The target is the polymerase beta nucleotidyltransferase domain-containing protein.

Target sequence: MYQTRRTNNQFSKRDEQDLKNFLPLLVKKYRPKKIILFGSRARGDANEKSDVDLVIVANLKVRFFKRIGMILDLYKGKRDLEPLVYTEVEFDKMIKEKRPFIEKVLKEGIILYENRYL

Starting nanobody, numbered sequentially along the chain: QVQLQESGGGLVQAGGSLRLSCAVSGIPASLLNTYWYRQAPGKQRELVAIILILGFILYADSAKGRFTISRDNTKNTVYLQMDNLKPEDTAVYYCNASTLTAEYWGQGTQVTVSS

Backbone model:
Amino acid sequence: MYQTRRTNNQFSKRDEQDLKNFLPLLVKKYRPKKIILFGSRARGDANEKSDVDLVIVANLKVRFFKRIGMILDLYKGKRDLEPLVYTEVEFDKMIKEKRPFIEKVLKEGIILYENRYL
Amino acid sequence: QVQLQESGGGLVQAGGSLRLSCAVSGIPASLLNTYWYRQAPGKQRELVAIILILGFILYADSAKGRFTISRDNTKNTVYLQMDNLKPEDTAVYYCNASTLTAEYWGQGTQVTVSS
């Protein structure tokens, strides 16, 4: 039986509002290419204590662990945010190499934002 | 089978209004990031407006203040309300939607704004 996941089922009203406040700030400041929700909230098996797991694809010119701190400085929500930030090159490389983590993200992930320039 | 079907285009005088619809079938529209693009003759396709799963909305500078994107989940439809239309808004308007792994396009609807 196939079941379609819904964003409202994956977030409390408060968590949804926290993300709605956060995502525009993230987009404006760091111009990410993609923001992907994964983990239990994307699968639909999260509880209220579950983290918010994000993969953020953005070309930040700093070391990997510094990127996480930059993202967390913008976030004012109640739930623990677990951001992972990759450059486009890093992200594409992991896909090409079929790294197990990225394959899991692609299988279960929900794209919350994608930058479309034309 | 996921399908997008645009409607609501037509001929309108400058200063007028149109509402474009993108009817979604095969998946709840609430699970799609949805984009309106337009393409004028001889020009590159350009992004006009975005509505994302969580309701985050962005507009191109040319659309700000005049166009409004919205989603009605009970009708499984995304709308583009276009007000104060100008001749330079003349284009084929396309509905585009994505999941993480797939992208869908409608066939387009013509909007012609006469002076």
């Amino acid at each position: 039986m196939y079941q379609t996941r819904r964003t409202n089922n994956q977030f409390s009203k408060r968590d949804e509002q926290d993300l709605k406040n956060f995502l525009p700030l993230l987009v404006k400041k760091y111009r990410p290419k993609k923001i992907i929700l994964f983990g239990s909230r994307a699968r639909g098996d999260a509880n209220e204590k579950s983290d918010v797991d994000l993969v953020i694809v953005a070309n930040l010119k700093v070391r990997f662990f510094k990127r996480i701190g930059m993202i967390l400085d913008l976030y004012k929500g109640k739930r623990d945010l677990e951001p992972l930030v990759y450059t486009e090159v890093e992200f594409d490389k992991m896909i090409k190499e079929k790294r197990p983590f990225i394959e899991k993200v692609l299988k279960e992930g929900i794209i919350l934002y994608e930058n479309r320039y034309l | 089978q996921v399908q997008l079907q645009e409607s609501g285009g037509g001929l309108v005088q400058a200063g007028g209004s149109l509402r474009l619809s993108c009817a979604v079938s095969g998946i709840p529209a609430s699970l799609l990031n949805t984009y309106w693009y337009r393409q004028a003759p001889g020009k590159q396709r350009e992004l006009v407006a975005i509505i994302l799963i969580l309701g985050f909305i962005l507009y191109a500078d040319s659309a700000k203040g005049r166009f409004t994107i919205s989603r009605d989940n009970t009708k499984n439809t995304v709308y583009l309300q276009m007000d104060n239309l100008k001749p330079e808004d003349t284009a084929v308007y396309y509905c585009n939607a994505s999941t993480l792994t797939a992208e869908y396009w409608g066939q387009g609807t013509q909007v012609t704004v006469s002076s």

All structures and changes in binding described here come from a computer model, and none has been measured in the laboratory.

The first mutant changes the nanobody's Tyr35 to Gly, Leu54 to Ile and Asn96 to Thr. It ranks far worse than the starting design, which remains the incumbent. Originally, Tyr35 in CDR1 lies against target Arg116, Asn96 in CDR3 hydrogen-bonds to that arginine, and Leu54 in CDR2 touches target Phe11, Leu19 and Leu112. The model cannot place the mutant reliably, perhaps because two separate anchors are disturbed at once.

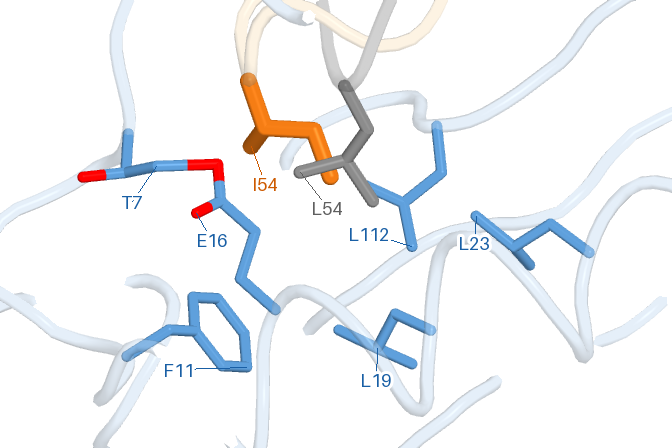
Leu54 to Ile near target Phe11, Leu19 and Leu112, with the old side chain in gray, the new one in orange and target residues in blue. Each close-up shows one of several predicted models, with close polar atoms joined by dashes; the discussion ignores those that don't recur across predictions.

Changing Asn96 to Phe and Thr99 to Ala, both in CDR3, is strongly disfavored by the calculation. No dependable binding mode emerges. Thr99 only grazes target Ile111, so the likelier culprit is the phenyl ring, which is bulkier than asparagine and cannot take over its hydrogen bond to target Arg116.

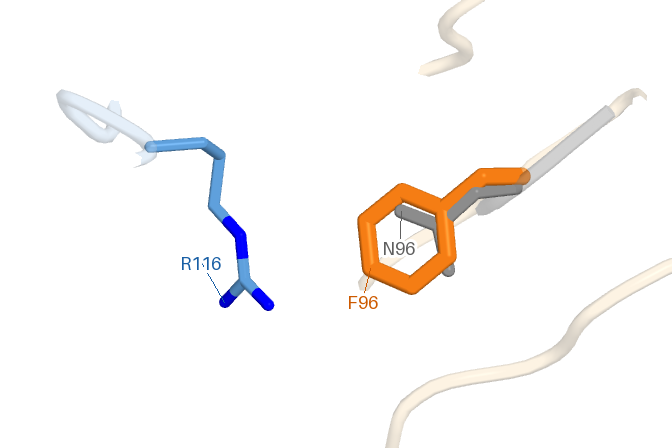
Asn96 to Phe, shown with target Arg116.

With Tyr35 to Trp, Leu54 to Pro and Phe56 to Tyr, computed binding falls steeply. The incumbent's Phe56, in CDR2, rests on target Pro24, but the mutant's contacts are too uncertain to compare. Tryptophan may crowd target Arg116, and proline both shortens a hydrophobic side chain and constrains the loop.

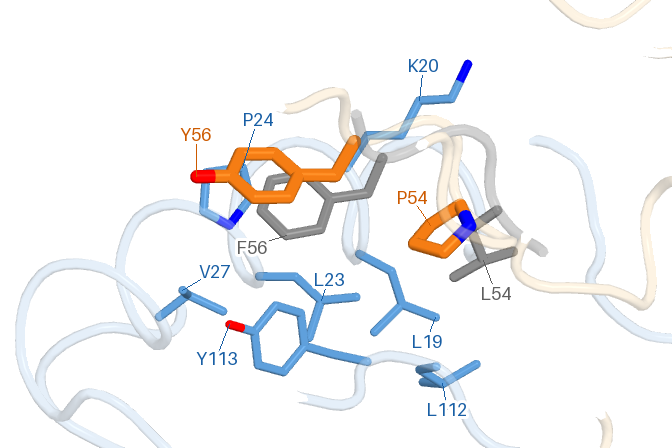
Leu54 to Pro and Phe56 to Tyr, with target Leu19, Pro24, Leu112 and Tyr113.

The next mutant carries Gly55 to Asp and Phe56 to Tyr. It ranks better and becomes the incumbent. Where glycine had no lasting contact, Asp55 forms a salt bridge with target Lys20. Tyr56 keeps the contact with target Pro24 and extends it to Val27 and Tyr113, although the binder's Leu54 leaves target Phe11. Charge pairing and broader ring packing could each contribute. Evidently Tyr56, also present in the preceding mutant, can be accommodated.

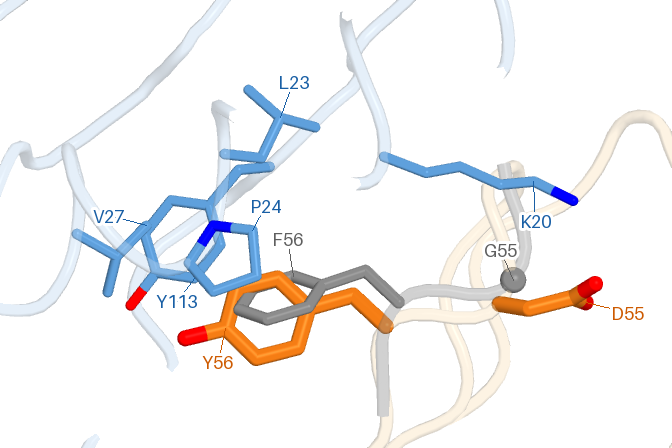
Gly55 to Asp and Phe56 to Tyr, with target Lys20, Pro24, Val27 and Tyr113.

Tyr35 to Lys together with Asp55 to Trp makes the nanobody much less likely to bind, by the model, and its position becomes uncertain. Tryptophan cannot keep the salt bridge to target Lys20, while lysine puts a positive charge where a ring lay against the positive target Arg116. Either could account for the loss.

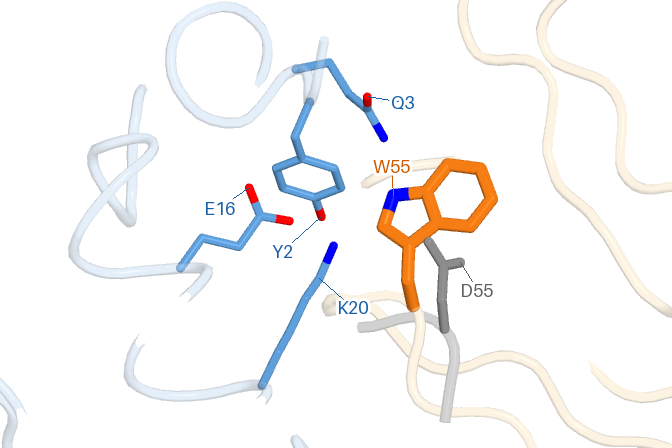
Asp55 to Trp, with target Glu16 and Lys20.

Two CDR2 mutations, Leu52 to Thr and Leu58 to Glu, are favored by the calculation, and both are carried forward. Leu52 packed against target Tyr113, whereas Thr52 only brushes it and Leu112. Glu58 trades leucine's contact with target Leu118 for glancing ones with Val27, Tyr113 and Tyr117. The binder's Leu47 and Ile50 also lose target Leu118, while its Ile53 gains target Leu112. These mostly lighter contacts do not readily explain the improvement.

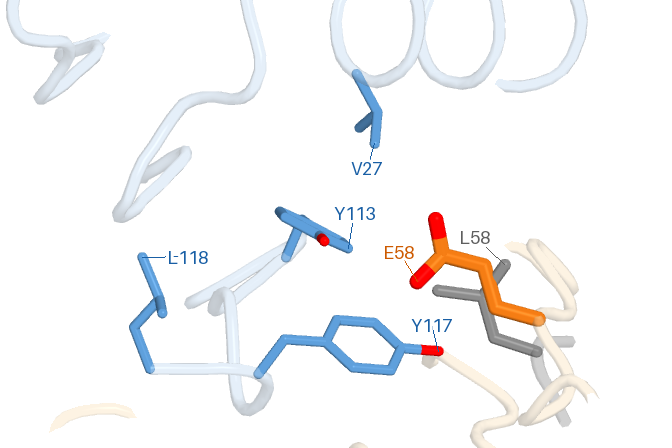
Leu58 to Glu, with target Val27, Tyr113, Tyr117 and Leu118.

Computed binding goes down with Leu31 to Asn and Thr99 to Gln. In CDR1, Asn31 turns a faint contact with target Arg5 into a hydrogen bond to its backbone, and Gln99 grazes target Ile111 as threonine did. The contacts offer no cause for the decline, but they show that an added hydrogen bond does not guarantee a better rank.

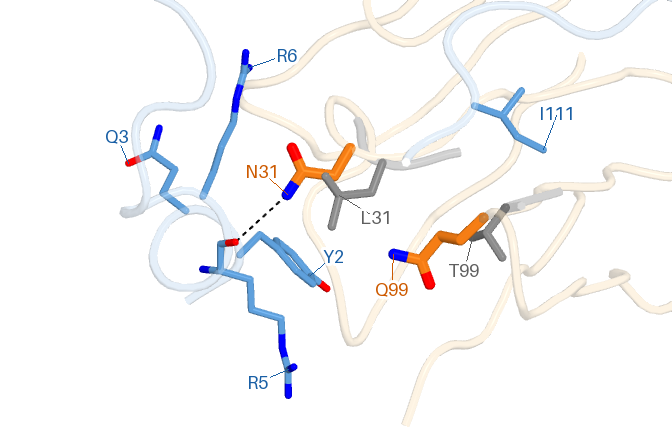
Leu31 to Asn and Thr99 to Gln, with target Arg5, Arg6 and Ile111.

Tyr56 to Val with Ser98 to Trp is predicted to destabilize the complex severely. The model settles on no clear arrangement. Valine is probably too short to span target Pro24, Val27 and Tyr113 as the ring does, and tryptophan replaces a small CDR3 hydroxyl that hydrogen-bonds to target Arg116 in a closely surrounded spot.

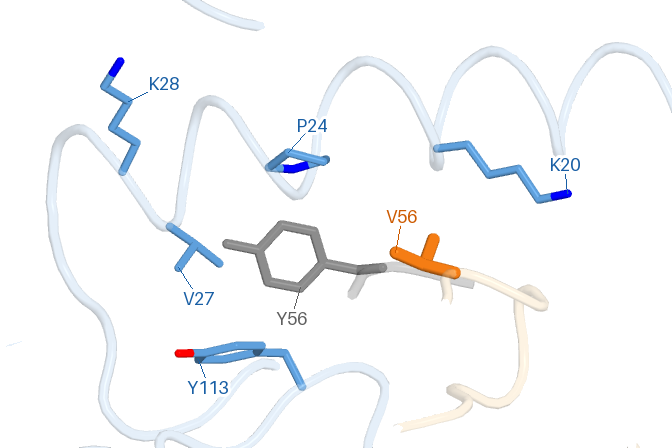
Tyr56 to Val, with target Pro24, Val27 and Tyr113.

A mutant combining Leu31 to Glu, Asn33 to Glu and Asp55 to Trp ranks far below the incumbent and cannot be placed with confidence. Leu31 had little to lose at target Arg5. Asn33 in CDR1, however, hydrogen-bonds to the backbone of target Ile111, and a carboxylate cannot donate such a bond. The salt bridge to target Lys20 is again removed, so several causes are possible.

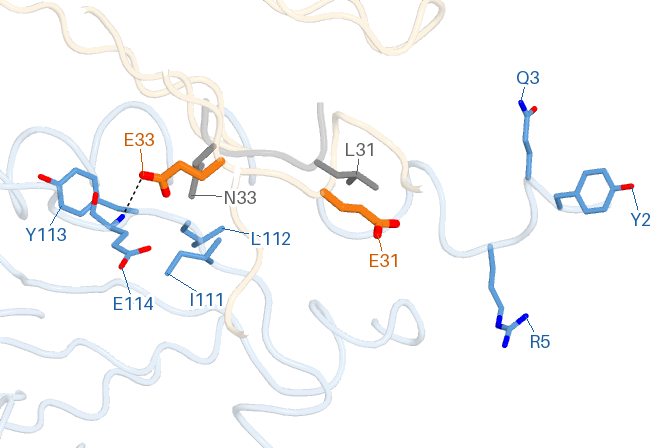
Leu31 to Glu and Asn33 to Glu, with target Arg5, Ile111 and Glu114.

Leu31 to Lys paired with Thr52 to Ile is heavily disfavored by the calculation. Lys31 reaches target Thr7 in place of Arg5, and Ile52 presses on target Leu112 and Tyr113, which threonine only skimmed. Closer packing gives no obvious reason for a loss. Since the earlier gain included replacing leucine at 52, this position may prefer a smaller or more polar side chain.

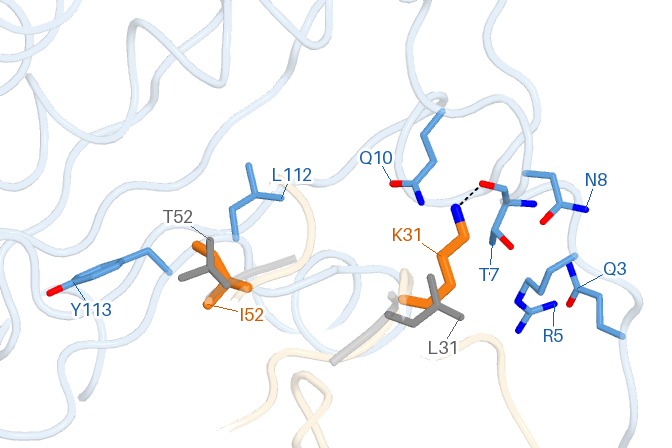
Leu31 to Lys and Thr52 to Ile, with target Thr7, Leu112 and Tyr113.

Leu54 to Tyr and Leu100 to Trp together send computed binding sharply down, leaving no trustworthy model of the complex. In the incumbent, Leu54 nestles among target Glu16, Leu19, Lys20, Leu23 and Leu112, and Leu100 in CDR3 among target Ile36, Leu106, Gly109 and Ile111. Large aromatic rings may overfill one or both of these mostly nonpolar sites.

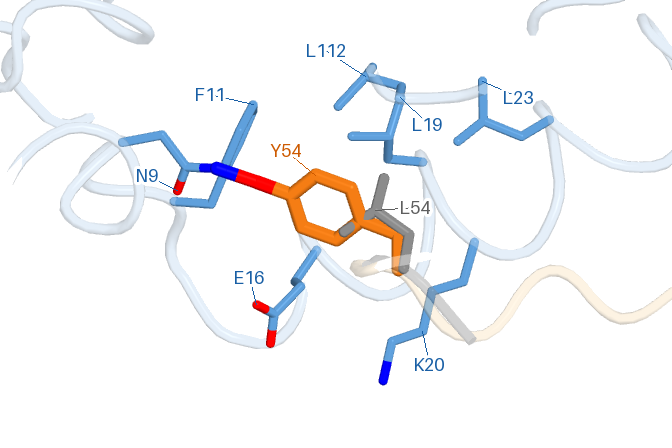
Leu54 to Tyr, with target Glu16, Leu19, Lys20, Leu23 and Leu112.

The mutant with Tyr56 to Phe and Glu103 to Tyr ranks worse. Phe56 retains target Pro24, Val27 and Tyr113, although the binder's Leu54 slips off target Lys20. In CDR3, Tyr103 lies against target Arg116 and hydrogen-bonds to target Glu114, but gives up glutamate's salt bridge with the arginine. With the packing at 56 preserved, the missing charge pair is the more plausible cause.

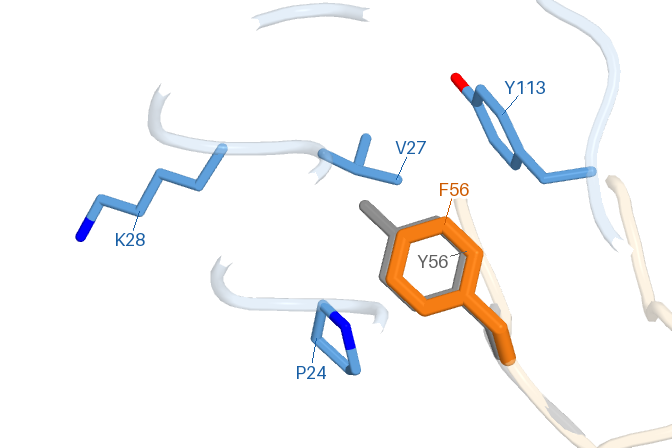
Tyr56 to Phe, with target Pro24, Val27 and Tyr113.

Ser30 to Thr with Tyr35 to Arg is less likely to bind, by the model. Neither residue at position 30 in CDR1 holds a contact. Arg35 forms a salt bridge with target Glu114 and still lies against target Arg116, but this brings like charges together, and the binder's Asn96 and Ser98 lose their hydrogen bonds to Arg116. The new charge pair seems not to repay that disruption.

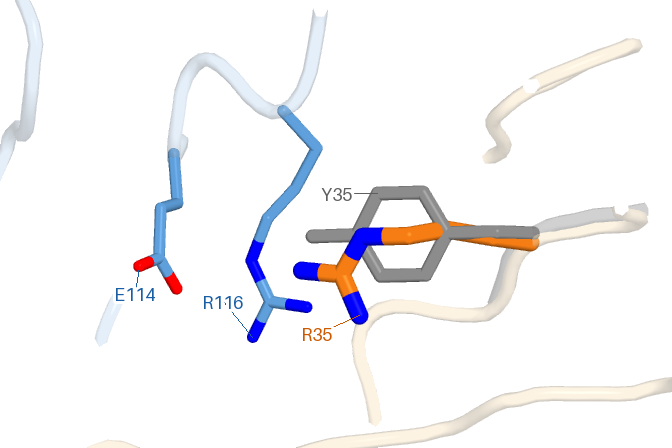
Tyr35 to Arg, with target Glu114 and Arg116.

Tyr35 to Phe and Tyr56 to Asn are jointly predicted to destabilize the complex. Phe35 stays on target Arg116 and adds Glu114, whereas Asn56 leaves target Val27 and Tyr113 and merely skims Lys20 and Pro24. The nanobody shifts: its Leu100 gains target Lys34, its Leu54 loses target Leu112, and its Asp55 parts from target Lys20. The ring at 56 may therefore help hold CDR2 in place.

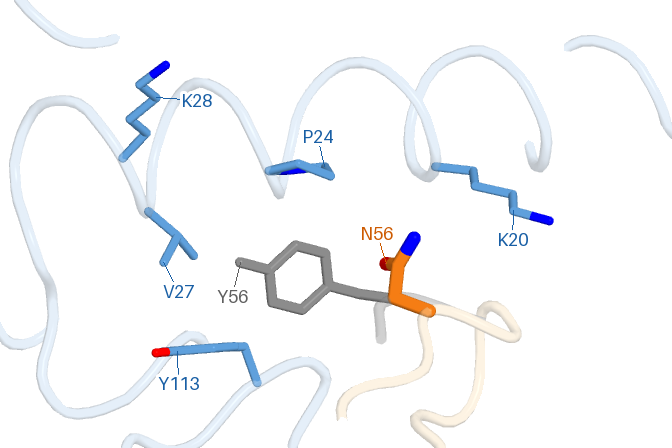
Tyr56 to Asn, with target Lys20, Pro24, Val27 and Tyr113.

With Leu31 to Lys, Asn33 to Ile and Ala102 to Thr, computed binding goes up, and this mutant becomes the incumbent. Ile33 exchanges the hydrogen bond to the backbone of target Ile111 for nonpolar packing on Ile111 and Tyr113. Lys31 has no persistent partner, nor does either residue at position 102 in CDR3, so Ile33 is the likeliest source of the gain, though it is not tested alone. Lys31 is tolerated here, which casts more suspicion on Ile52 in their earlier pairing.

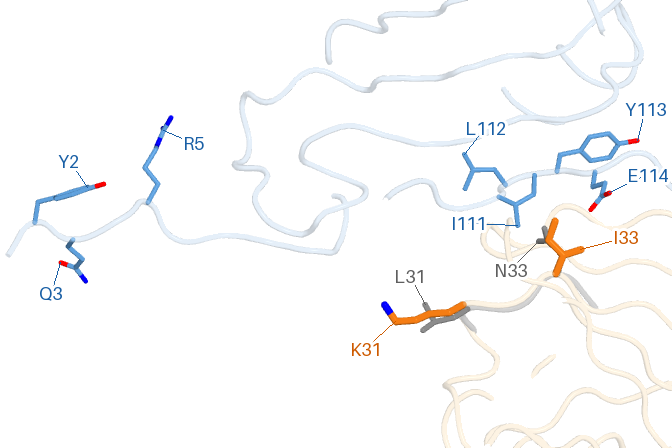
Leu31 to Lys and Asn33 to Ile, with target Arg5, Ile111 and Tyr113.

Pro28 to Ala in CDR1 and Ile57 to Thr in CDR2 leave computed binding essentially unchanged, and the incumbent stays. Neither position engages the target steadily before or after, which probably explains the tolerance. The binder's Leu54 loses touch with target Leu23 and Leu112 at no evident cost.

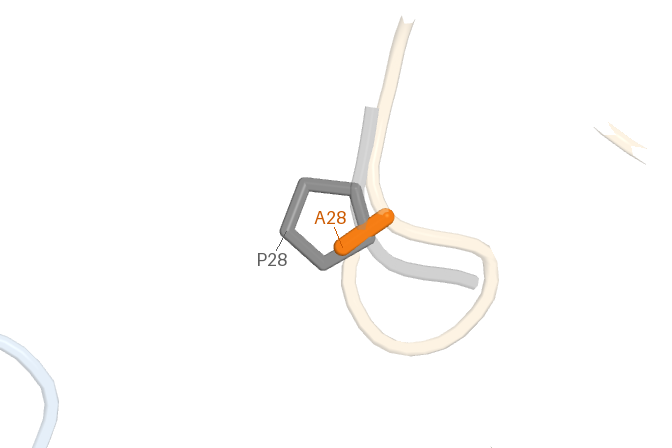
Pro28 to Ala, with no target residue close enough to draw.

Tyr35 to Arg combined with Leu54 to Ile ranks much worse. Arg35 again pairs with target Glu114 while crowding the like charge of target Arg116, and the binder's Asn96 loses its hydrogen bond there. Ile54 keeps target Leu19 and Leu23 but loses Glu16, Lys20 and Leu112, and the salt bridge from Asp55 to target Lys20 breaks. The fall is larger than with the earlier Arg35 mutant, suggesting that branching next to the backbone suits position 54 poorly, although the two mutants have different parents.

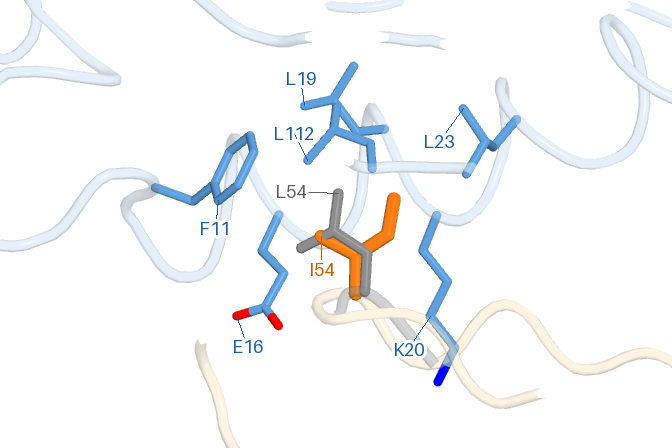
Leu54 to Ile, with target Glu16, Leu19, Lys20, Leu23 and Leu112.

The calculation disfavors Glu58 to Asp with Leu100 to Ile. The incumbent's Glu58 now rests on target Leu118, and Asp58 does the same. Ile100 keeps target Ile36, Gly109 and Ile111 but swaps Leu106 for Ile110, while the binder's Tyr35 gains a hydrogen bond to target Glu114. Leucine's reach toward Leu106 may matter, though the shorter acid could share the blame.

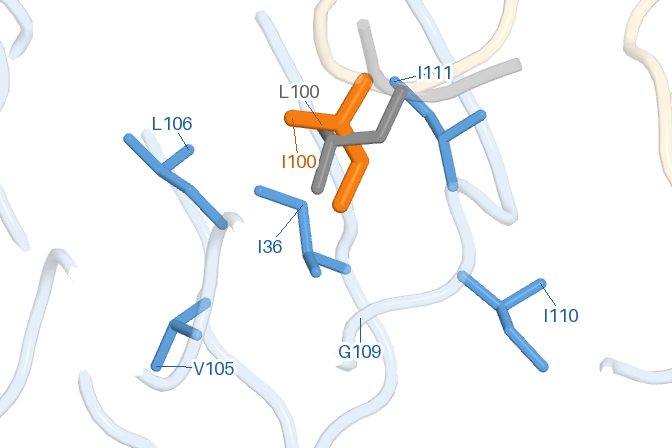
Leu100 to Ile, with target Ile36, Leu106, Gly109, Ile110 and Ile111.

The best design overall carries Leu31 to Lys, Asn33 to Ile, Leu52 to Thr, Gly55 to Asp, Phe56 to Tyr, Leu58 to Glu and Ala102 to Thr. It ranks far better than the starting nanobody, and its predicted interface is of moderate confidence.

Final sequence: QVQLQESGGGLVQAGGSLRLSCAVSGIPASKLITYWYRQAPGKQRELVAIITILDYIEYADSAKGRFTISRDNTKNTVYLQMDNLKPEDTAVYYCNASTLTTEYWGQGTQVTVSS

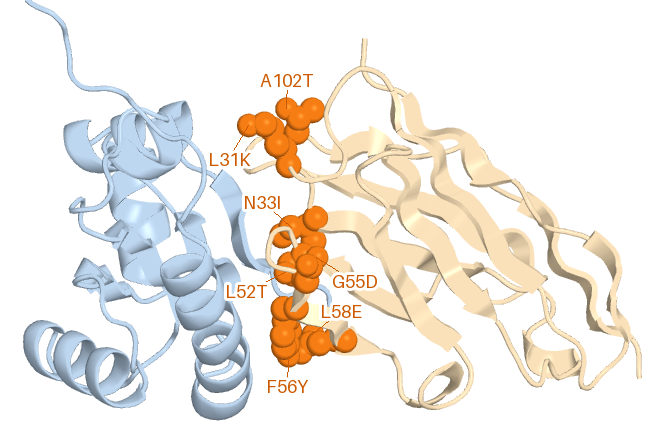
The whole final complex, with the target in pale blue, the binder in pale orange and side chains that differ from the start as orange spheres.

The predictions favor a binder that surrounds target Arg116 with complementary groups: the ring of Tyr35 and the side chain of framework Leu47 for packing, framework Tyr37 and Asn96 for hydrogen bonds, and Glu103 for charge. They also favor leucine at binder positions 54 and 100, the former beside target Leu19, Leu23 and Leu112, the latter beside target Ile36, Leu106 and Ile111.

In CDR2, the preferred designs have an acid at 55 facing target Lys20, an aromatic ring at 56 across target Pro24, Val27 and Tyr113, and a small threonine at 52. A nonpolar residue at binder position 33 appears to suit target Ile111 and Tyr113, while the binder's Leu47, Ile50 and Glu58 cover target Leu118.

The calculations argue against positive charge at binder position 35, bulky rings at 54, 55, 96, 98 or 100, small side chains at 56, and isoleucine at 52, 54 or 100. Because every mutant carries several mutations, each of these preferences remains an inference from combinations.